# Designing a minibinder for a Nitrospira MEKHLA domain protein

The target is a MEKHLA domain-containing protein from Nitrospira sp.

Target sequence: MESRPWSEPCIVEWSHRLMESYHYWIGQDLIDRAGDRKAQALRLFEASVVVVSHGVESDPILNYGNQGALDLWELSWEEFIQTPSRLTAEADDRTERRRMLEQAKLTGYFDGYRGVRISSTGKRFLVEQAVIWNVIDPAGHRIGQAAMFSQWSYLG

Starting binder sequence: PPSPMSREMMRALRKIANVLLRALMEAEEEQEEDGGNEELEEIIEILQRMIQIIIELLERLQQ

Predicted complex (target, then binder):
Amino acid sequence: MESRPWSEPCIVEWSHRLMESYHYWIGQDLIDRAGDRKAQALRLFEASVVVVSHGVESDPILNYGNQGALDLWELSWEEFIQTPSRLTAEADDRTERRRMLEQAKLTGYFDGYRGVRISSTGKRFLVEQAVIWNVIDPAGHRIGQAAMFSQWSYLG
Amino acid sequence: PPSPMSREMMRALRKIANVLLRALMEAEEEQEEDGGNEELEEIIEILQRMIQIIIELLERLQQ
């Protein structure tokens, strides 16, 4: 049985929140918004850009990754959505970088994020212009945080 | 609900914050490379204060 996580009703709804929130903060569409929500969810899942997100809980767990994200982190969907977000980044103990990310939550988005990520097999890669944005519900409450990037460079 | 003028101001303030966050990231990376430049440390502190001011303005405009 082939997994089609993008077609699950809750994932279709979350994909809609990702795309609506991106437009709200950035003023551009994350992907082409043609078709119904299910068509858009498929398009997001198959997009050439990498998209990931997590919720707002303490020590958040990843709750979405499109096909590009699953390939890059070398995880199945089931593994991805059980992975703490902190494990996908290089251990960075600098308080200043963490403070900057908290400030970005308060301003809504940051479109120049640069950081090193680590796949499940230990491959390190640099992301140089990630867009990070708050995922919001229709009432404007933050329900998660997402990132999108289109290019990365593997580090030795 | 925010007035149309408030919405326009918030949009502009978010863009300013975005530029300041980019500058802050570059400055902090430079300090990591150089191992503690006093002038750069002062610039980082100023950028952090400017960002905090923007956050406060956004909060007031949202009510």
């Amino acid at each position: 049985m082939e997994s089609r996580p993008w077609s699950e009703p809750c994932i279709v709804e979350w994909s809609h929140r990702l795309m609506e929130s991106y437009h709200y903060w950035i003023g551009q569409d994350l992907i082409d918004r043609a078709g119904d929500r299910k068509a858009q969810a498929l398009r997001l899942f198959e997009a050439s850009v990498v998209v990931v997100s997590h919720g707002v809980e303490s020590d958040p767990i990843l709750n979405y990754g499109n096909q590009g994200a699953l390939d890059l982190w070398e995880l199945s969907w089931e593994e991805f959505i059980q992975t703490p977000s902190r494990l996908t980044a290089e251990a960075d103990d600098r308080t200043e970088r963490r403070r900057m990310l908290e400030q970005a939550k308060l301003t809504g988005y940051f479109d120049g994020y640069r950081g090193v990520r680590i796949s499940s097999t230990g491959k390190r890669f640099l992301v140089e212009q990630a867009v990070i944005w708050n995922v919001i519900d229709p009432a404007g409450h933050r329900i998660g945080q997402a990132a999108m990037f289109s290019q990365w460079s593997y580090l030795g | 609900p925010p007035s149309p003028m408030s919405r326009e101001m918030m949009r502009a303030l978010r863009k300013i914050a975005n530029v300041l966050l980019r500058a802050l990231m570059e400055a902090e990376e430079e300090q990591e490379e150089d191992g503690g430049n006093e002038e750069l440390e002062e610039i980082i502190e100023i950028l952090q204060r400017m960002i905090q001011i923007i956050i406060e303005l956004l909060e007031r405009l949202q009510q």

Every structure and binding effect described here is computed, and none has been measured.

## Design 1: L21H, E32K and L58A

Q: In the starting binder, our first parent sequence, Leu21 on helix 1 rests against the target's Ala104 and Phe110. Binder Glu32 forms salt bridges with target Arg94 and Arg97, and Leu58 on helix 2 touches target Thr107. Are L21H, E32K and L58A together predicted to strengthen or weaken binding?

A: They are predicted to weaken it greatly, and the binder no longer has a reliable placement on the target. Lost hydrophobic packing or a positive charge near arginines could be responsible, but no single swap can be blamed.

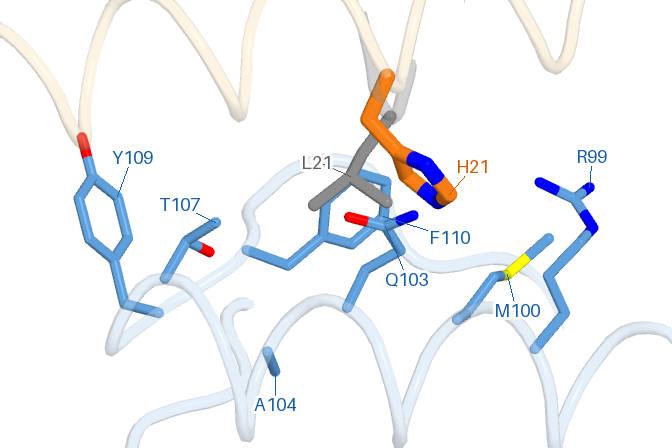
L21H is shown near target Met100, Ala104 and Phe110, with the old side chain gray, the new one orange and target residues blue. Dashes in these pictures mark polar contacts in a single prediction; only those that persist from model to model count as bonds in the text.

## Design 2: M25E

Q: Binder Met25, on helix 1, nestles among the target's Met100, Phe110, Tyr113 and Arg114. If the M25E variant were built, would it beat the parent sequence?

A: Probably not; it is predicted to fall far short, with no dependable bound arrangement. A likely reason is the cost of stripping water from a negative charge in a largely hydrophobic patch.

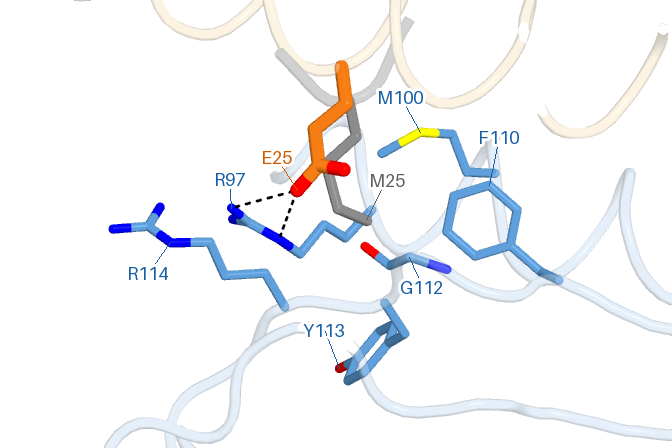
M25E is shown among target Met100, Phe110, Tyr113 and Arg114.

## Design 3: L21M

Q: Binder Leu21 contacts the target's Ala104 and Phe110. What's the binding verdict on L21M?

A: Favorable: predicted binding is stronger, and this becomes the parent sequence. Met21 keeps target Phe110 and reaches Met100 and Gln103, suggesting that a flexible, unbranched side chain fits this surface better. Elsewhere, binder Glu28 gains a salt bridge to target Arg99, while binder Glu32 loses its bridge to Arg97 and binder Ile55 leaves Gln103.

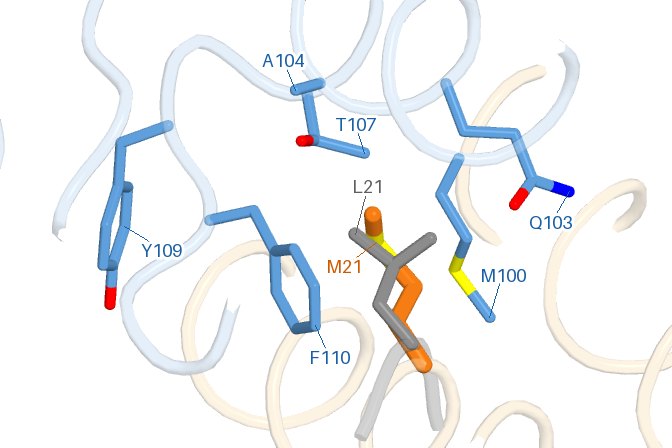
L21M is shown with target Met100, Gln103, Ala104 and Phe110.

## Design 4: I51S

Q: Ile51, on the binder's second helix, leans on target Gln103. Does I51S belong under stronger binder, weaker binder or no change?

A: Weaker binder, by a large predicted margin. Ser51 makes no lasting target contact, and packing is lost between binder Met25 and target Arg114 and between binder Ile55 and target Leu106. A new hydrogen bond from binder Arg11 to the target's Tyr24 backbone does not compensate. Serine may be too small and polar to keep the helices seated.

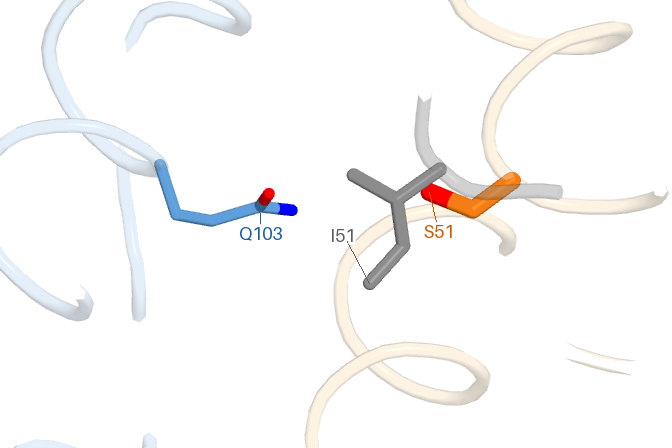
I51S is shown beside target Gln103.

## Design 5: M25Y

Q: In the parent sequence, Met25 now lies against target Met100 and Arg114. Is M25Y predicted to strengthen or weaken binding?

A: Neither; predicted binding stays about the same, so the swap is dropped. Tyr25 touches target Arg114, but neither it nor binder Met21 contacts target Met100. The site appears to tolerate a neutral ring without benefiting from it.

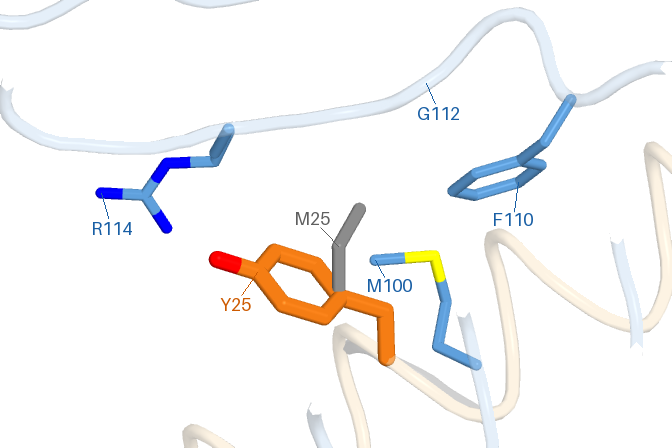
M25Y is shown with target Met100, Phe110, Gly112 and Arg114.

## Design 6: M25Q

Q: M25Q replaces the same methionine, which touches target Met100 and Arg114. If built, would this variant outdo the parent sequence?

A: Most likely, yes: it is predicted to bind better and is carried forward. Gln25 hydrogen-bonds to the target backbone at Gly112 and Arg114 and sits against Tyr113 and Arg114. Glutamine is shaped much like glutamate, but its amide is neutral and can donate hydrogen bonds as well as accept them. That plausibly explains why the two fare so differently.

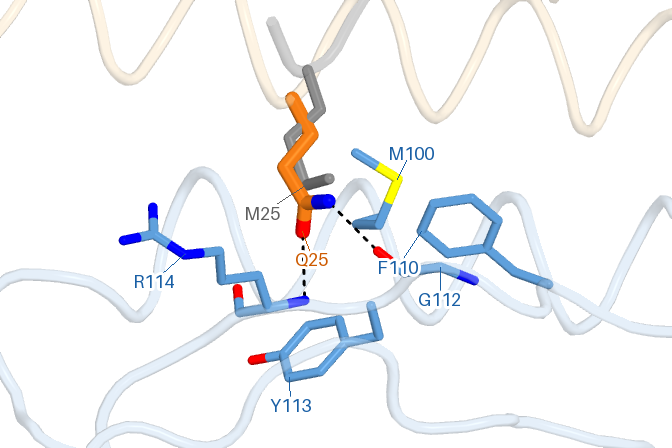
M25Q is shown alongside target Gly112, Tyr113 and Arg114.

## Design 7: Q48D

Q: Gln48, on binder helix 2, only grazes target Arg99. What's the verdict on Q48D?

A: Indifferent: no real change is predicted, and Gln48 stays. Asp48 hydrogen-bonds to target Gln103, and binder Leu24 picks up contact with target Met100. A hydrogen bond at the rim may do little more than replace one with water.

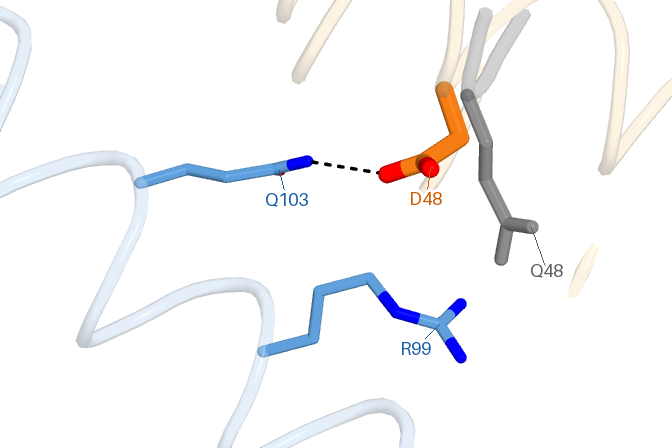
Q48D is shown near target Arg99 and Gln103.

## Design 8: S6T, E26D and E32R

Q: On binder helix 1, Ser6 and Glu26 have no persistent target contacts, while Glu32 now sits near the similarly negative Asp93 of the target. Where do S6T, E26D and E32R together land: stronger binder, weaker binder or no change?

A: Stronger binder, as predicted by the computation, and all three swaps join the parent sequence. Thr6 and Asp26 still do not engage the target. Arg32 forms a salt bridge with target Glu96, while binder Glu29 loses its packing against target Arg114. Trading repulsion for attraction is a plausible explanation, but E32R is not tested alone.

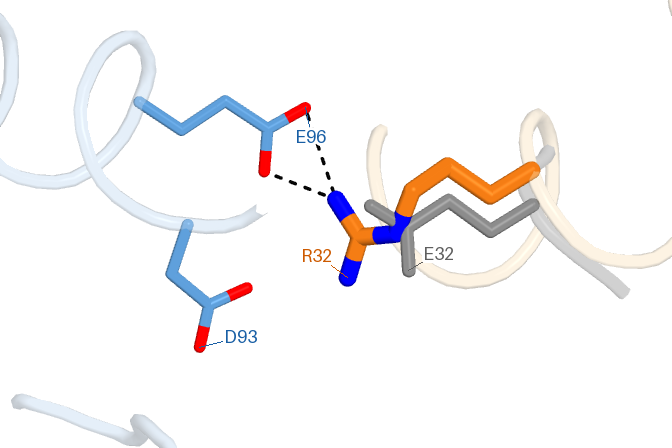
E32R is shown with target Asp93 and Glu96.

## Design 9: E28N

Q: Glu28, on binder helix 1, pairs with target Arg99 but also presses against the negative Glu96. Is E28N expected to strengthen or weaken binding?

A: Neither; predicted binding holds about level, and Glu28 remains. Asn28 only brushes those two residues, and binder Arg32 loses its salt bridge to Glu96. Relief from repulsion may roughly cancel the lost attraction.

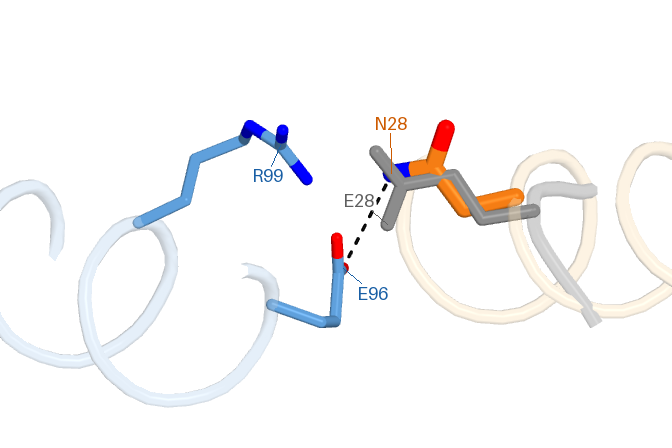
E28N is shown beside target Glu96 and Arg99.

## Design 10: Q62G

Q: Gln62, at the end of binder helix 2, has no regular partner on the target. Would a Q62G variant beat the parent sequence?

A: Probably not; they are predicted to be even, and the swap is left behind. Gly62 makes no sustained contact either. Glycine tends to loosen helices, but that probably matters little so near the chain's end.

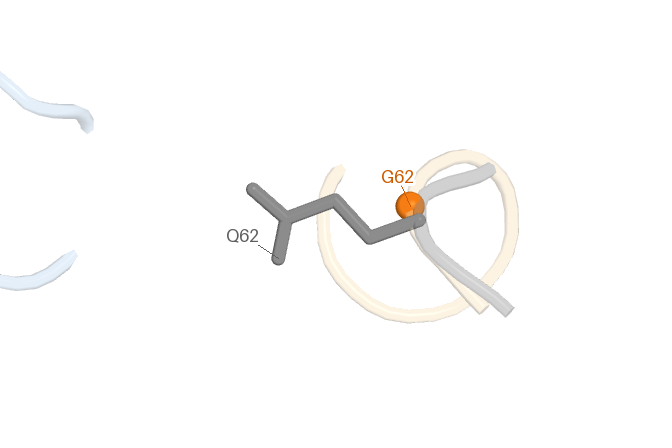
Q62G is shown with no target residue close enough to draw.

## Design 11: I51R

Q: Binder Ile51 still rests on target Gln103. What's the binding verdict on I51R?

A: Unfavorable: predicted binding is much weaker. Arg51 and the backbone of binder Ala17 hydrogen-bond to Gln103, and binder Met21 reaches target Arg99. However, binder Gln25 loses its backbone hydrogen bonds to target Gly112 and Arg114, along with its Tyr113 contact. Since serine also disturbs distant contacts, hydrophobic Ile51 may help set how the whole binder sits.

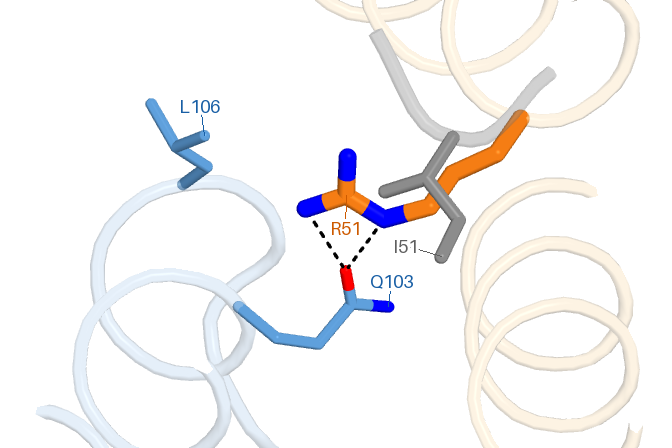
I51R is shown near target Gln103 and Leu106.

## Design 12: Q48D

Q: In the current parent sequence, Gln48 has no stable contact with the target. On this background, does Q48D give a stronger binder, a weaker binder or no change?

A: No change is predicted, and the parent sequence stands. Asp48 again hydrogen-bonds to target Gln103, reinforcing the idea that this bond adds little.

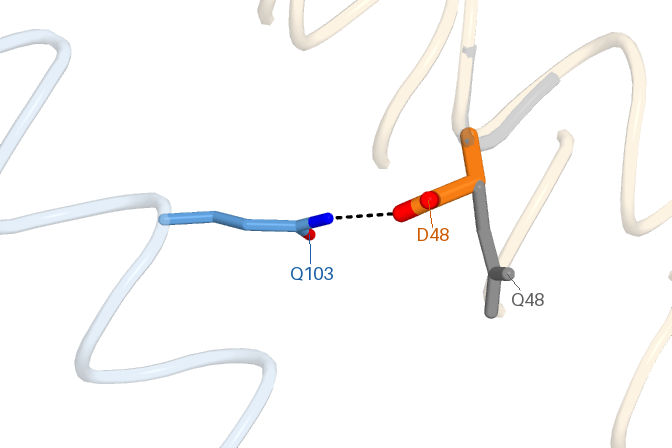
Q48D is shown next to target Gln103.

## Design 13: E59Q

Q: Glu59, on binder helix 2, makes only glancing contact with target Leu106. Is E59Q predicted to strengthen or weaken binding?

A: Neither; predicted binding is essentially unchanged, so Glu59 stays. Gln59 meets Leu106 just as lightly, suggesting that the charge here matters little.

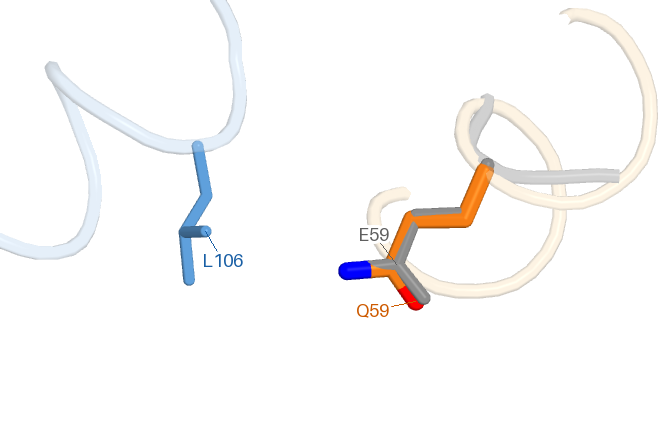
E59Q is shown beside target Leu106.

## Design 14: E29D

Q: Glu29, on binder helix 1, forms a salt bridge with target Arg114. Assuming E29D were built, would it bind better than the parent sequence?

A: Probably not; the prediction is a tie, and the swap is not kept. Asp29 preserves the bridge but lies near the negative charge of target Glu96, while binder Gln25 gains contact with target Phe110. These small effects may offset each other.

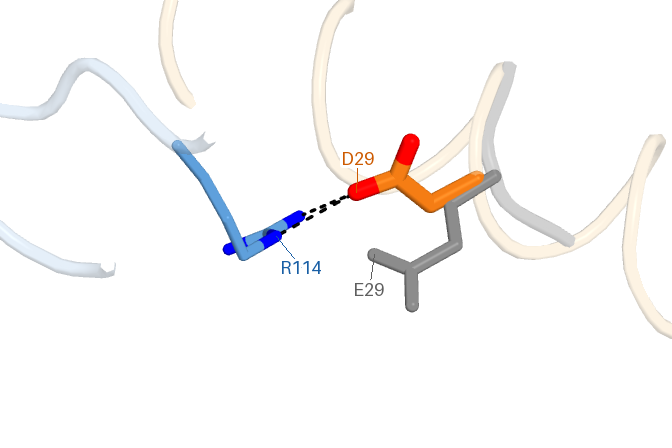
E29D is shown with target Arg114.

## Design 15: E29L

Q: E29L removes the charge that pairs binder Glu29 with target Arg114. What's the verdict?

A: Indifferent: computed binding hardly moves, and Glu29 is retained. Leu29 lies against Arg114, and binder Gln25 again gains target Phe110. Packing can apparently stand in for this salt bridge.

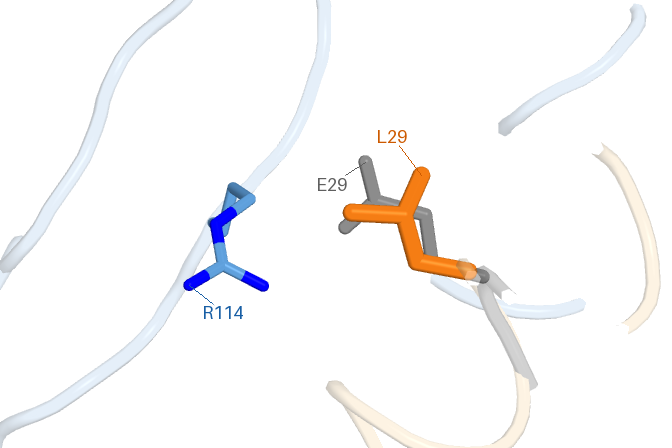
E29L is shown next to target Arg114.

## Design 16: K15R

Q: Lys15, on binder helix 1, just skims target Tyr109. Which bin fits K15R: stronger binder, weaker binder or no change?

A: No change in predicted binding, so Lys15 stays. Arg15 keeps both the positive charge and the faint contact, which probably leaves the interface much as it was.

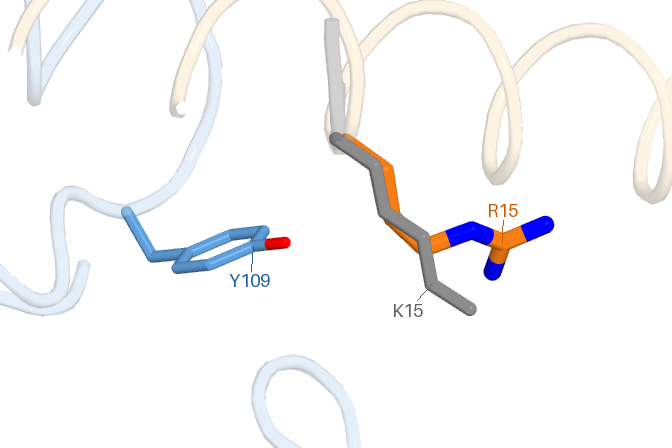
K15R is shown near target Tyr109.

## Design 17: E28W

Q: Binder Glu28 touches target Glu96 and forms a salt bridge with target Arg99. Is E28W predicted to strengthen or weaken binding?

A: It is predicted to weaken it, and the swap is discarded. Trp28 packs against target Arg99 and Met100 but cannot form the bridge. Asparagine gives up that bridge with no net penalty, so tryptophan's bulk or hydrophobicity among charged neighbors is the likelier problem, though the contacts do not settle it.

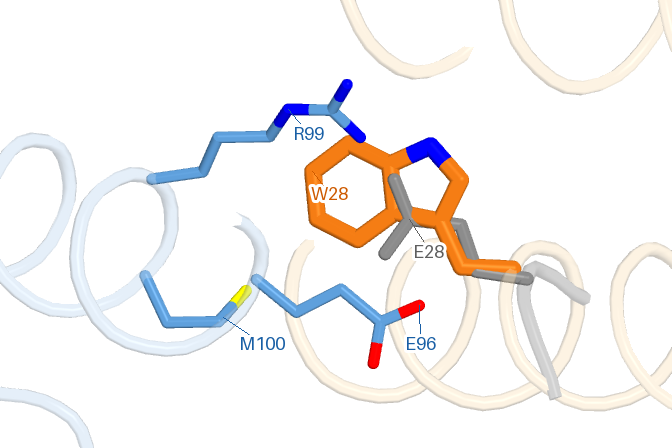
E28W is shown with target Glu96, Arg99 and Met100.

## The resulting binder

The best sequence overall comes from design 8 and carries S6T, L21M, M25Q, E26D and E32R. It is predicted to bind far better than the starting binder, with a confidently modelled interface.

Final sequence: PPSPMTREMMRALRKIANVLMRALQDAEEEQREDGGNEELEEIIEILQRMIQIIIELLERLQQ

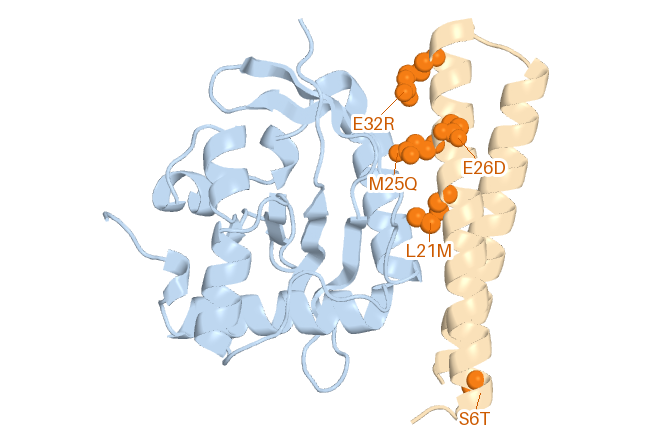
The whole final complex is shown with the target pale blue, the binder pale orange and the side chains that differ from the start as orange spheres.

## What this target wants from a binder

The predictions favor a binder whose first helix covers the target's Met100 and Phe110 and hydrogen-bonds to the loop running from Tyr109 to Arg114. Binder position 21 does best with flexible, hydrophobic methionine. Position 25 does best with glutamine, whose neutral amide reaches the loop's backbone. Binder Arg14, Asn18 and Arg22 also engage this loop, though no swap tests them.

On the second helix, the predictions favor keeping Ile51 against target Gln103, with binder Ile55 and Leu58 adding packing around target Thr107. At the charged edge, the favored design pairs binder Arg32 with target Glu96, although that swap's own contribution is uncertain. Binder position 28 accepts glutamate or asparagine, and positions 15, 29, 48, 59 and 62 are indifferent to the swaps tried.

The predictions argue against a negative charge at binder position 25, serine or arginine at 51, tryptophan at 28, and the combination of L21H, E32K and L58A. They give little reward for an extra hydrogen bond at the rim, so central packing and the contacts with the loop's backbone come first.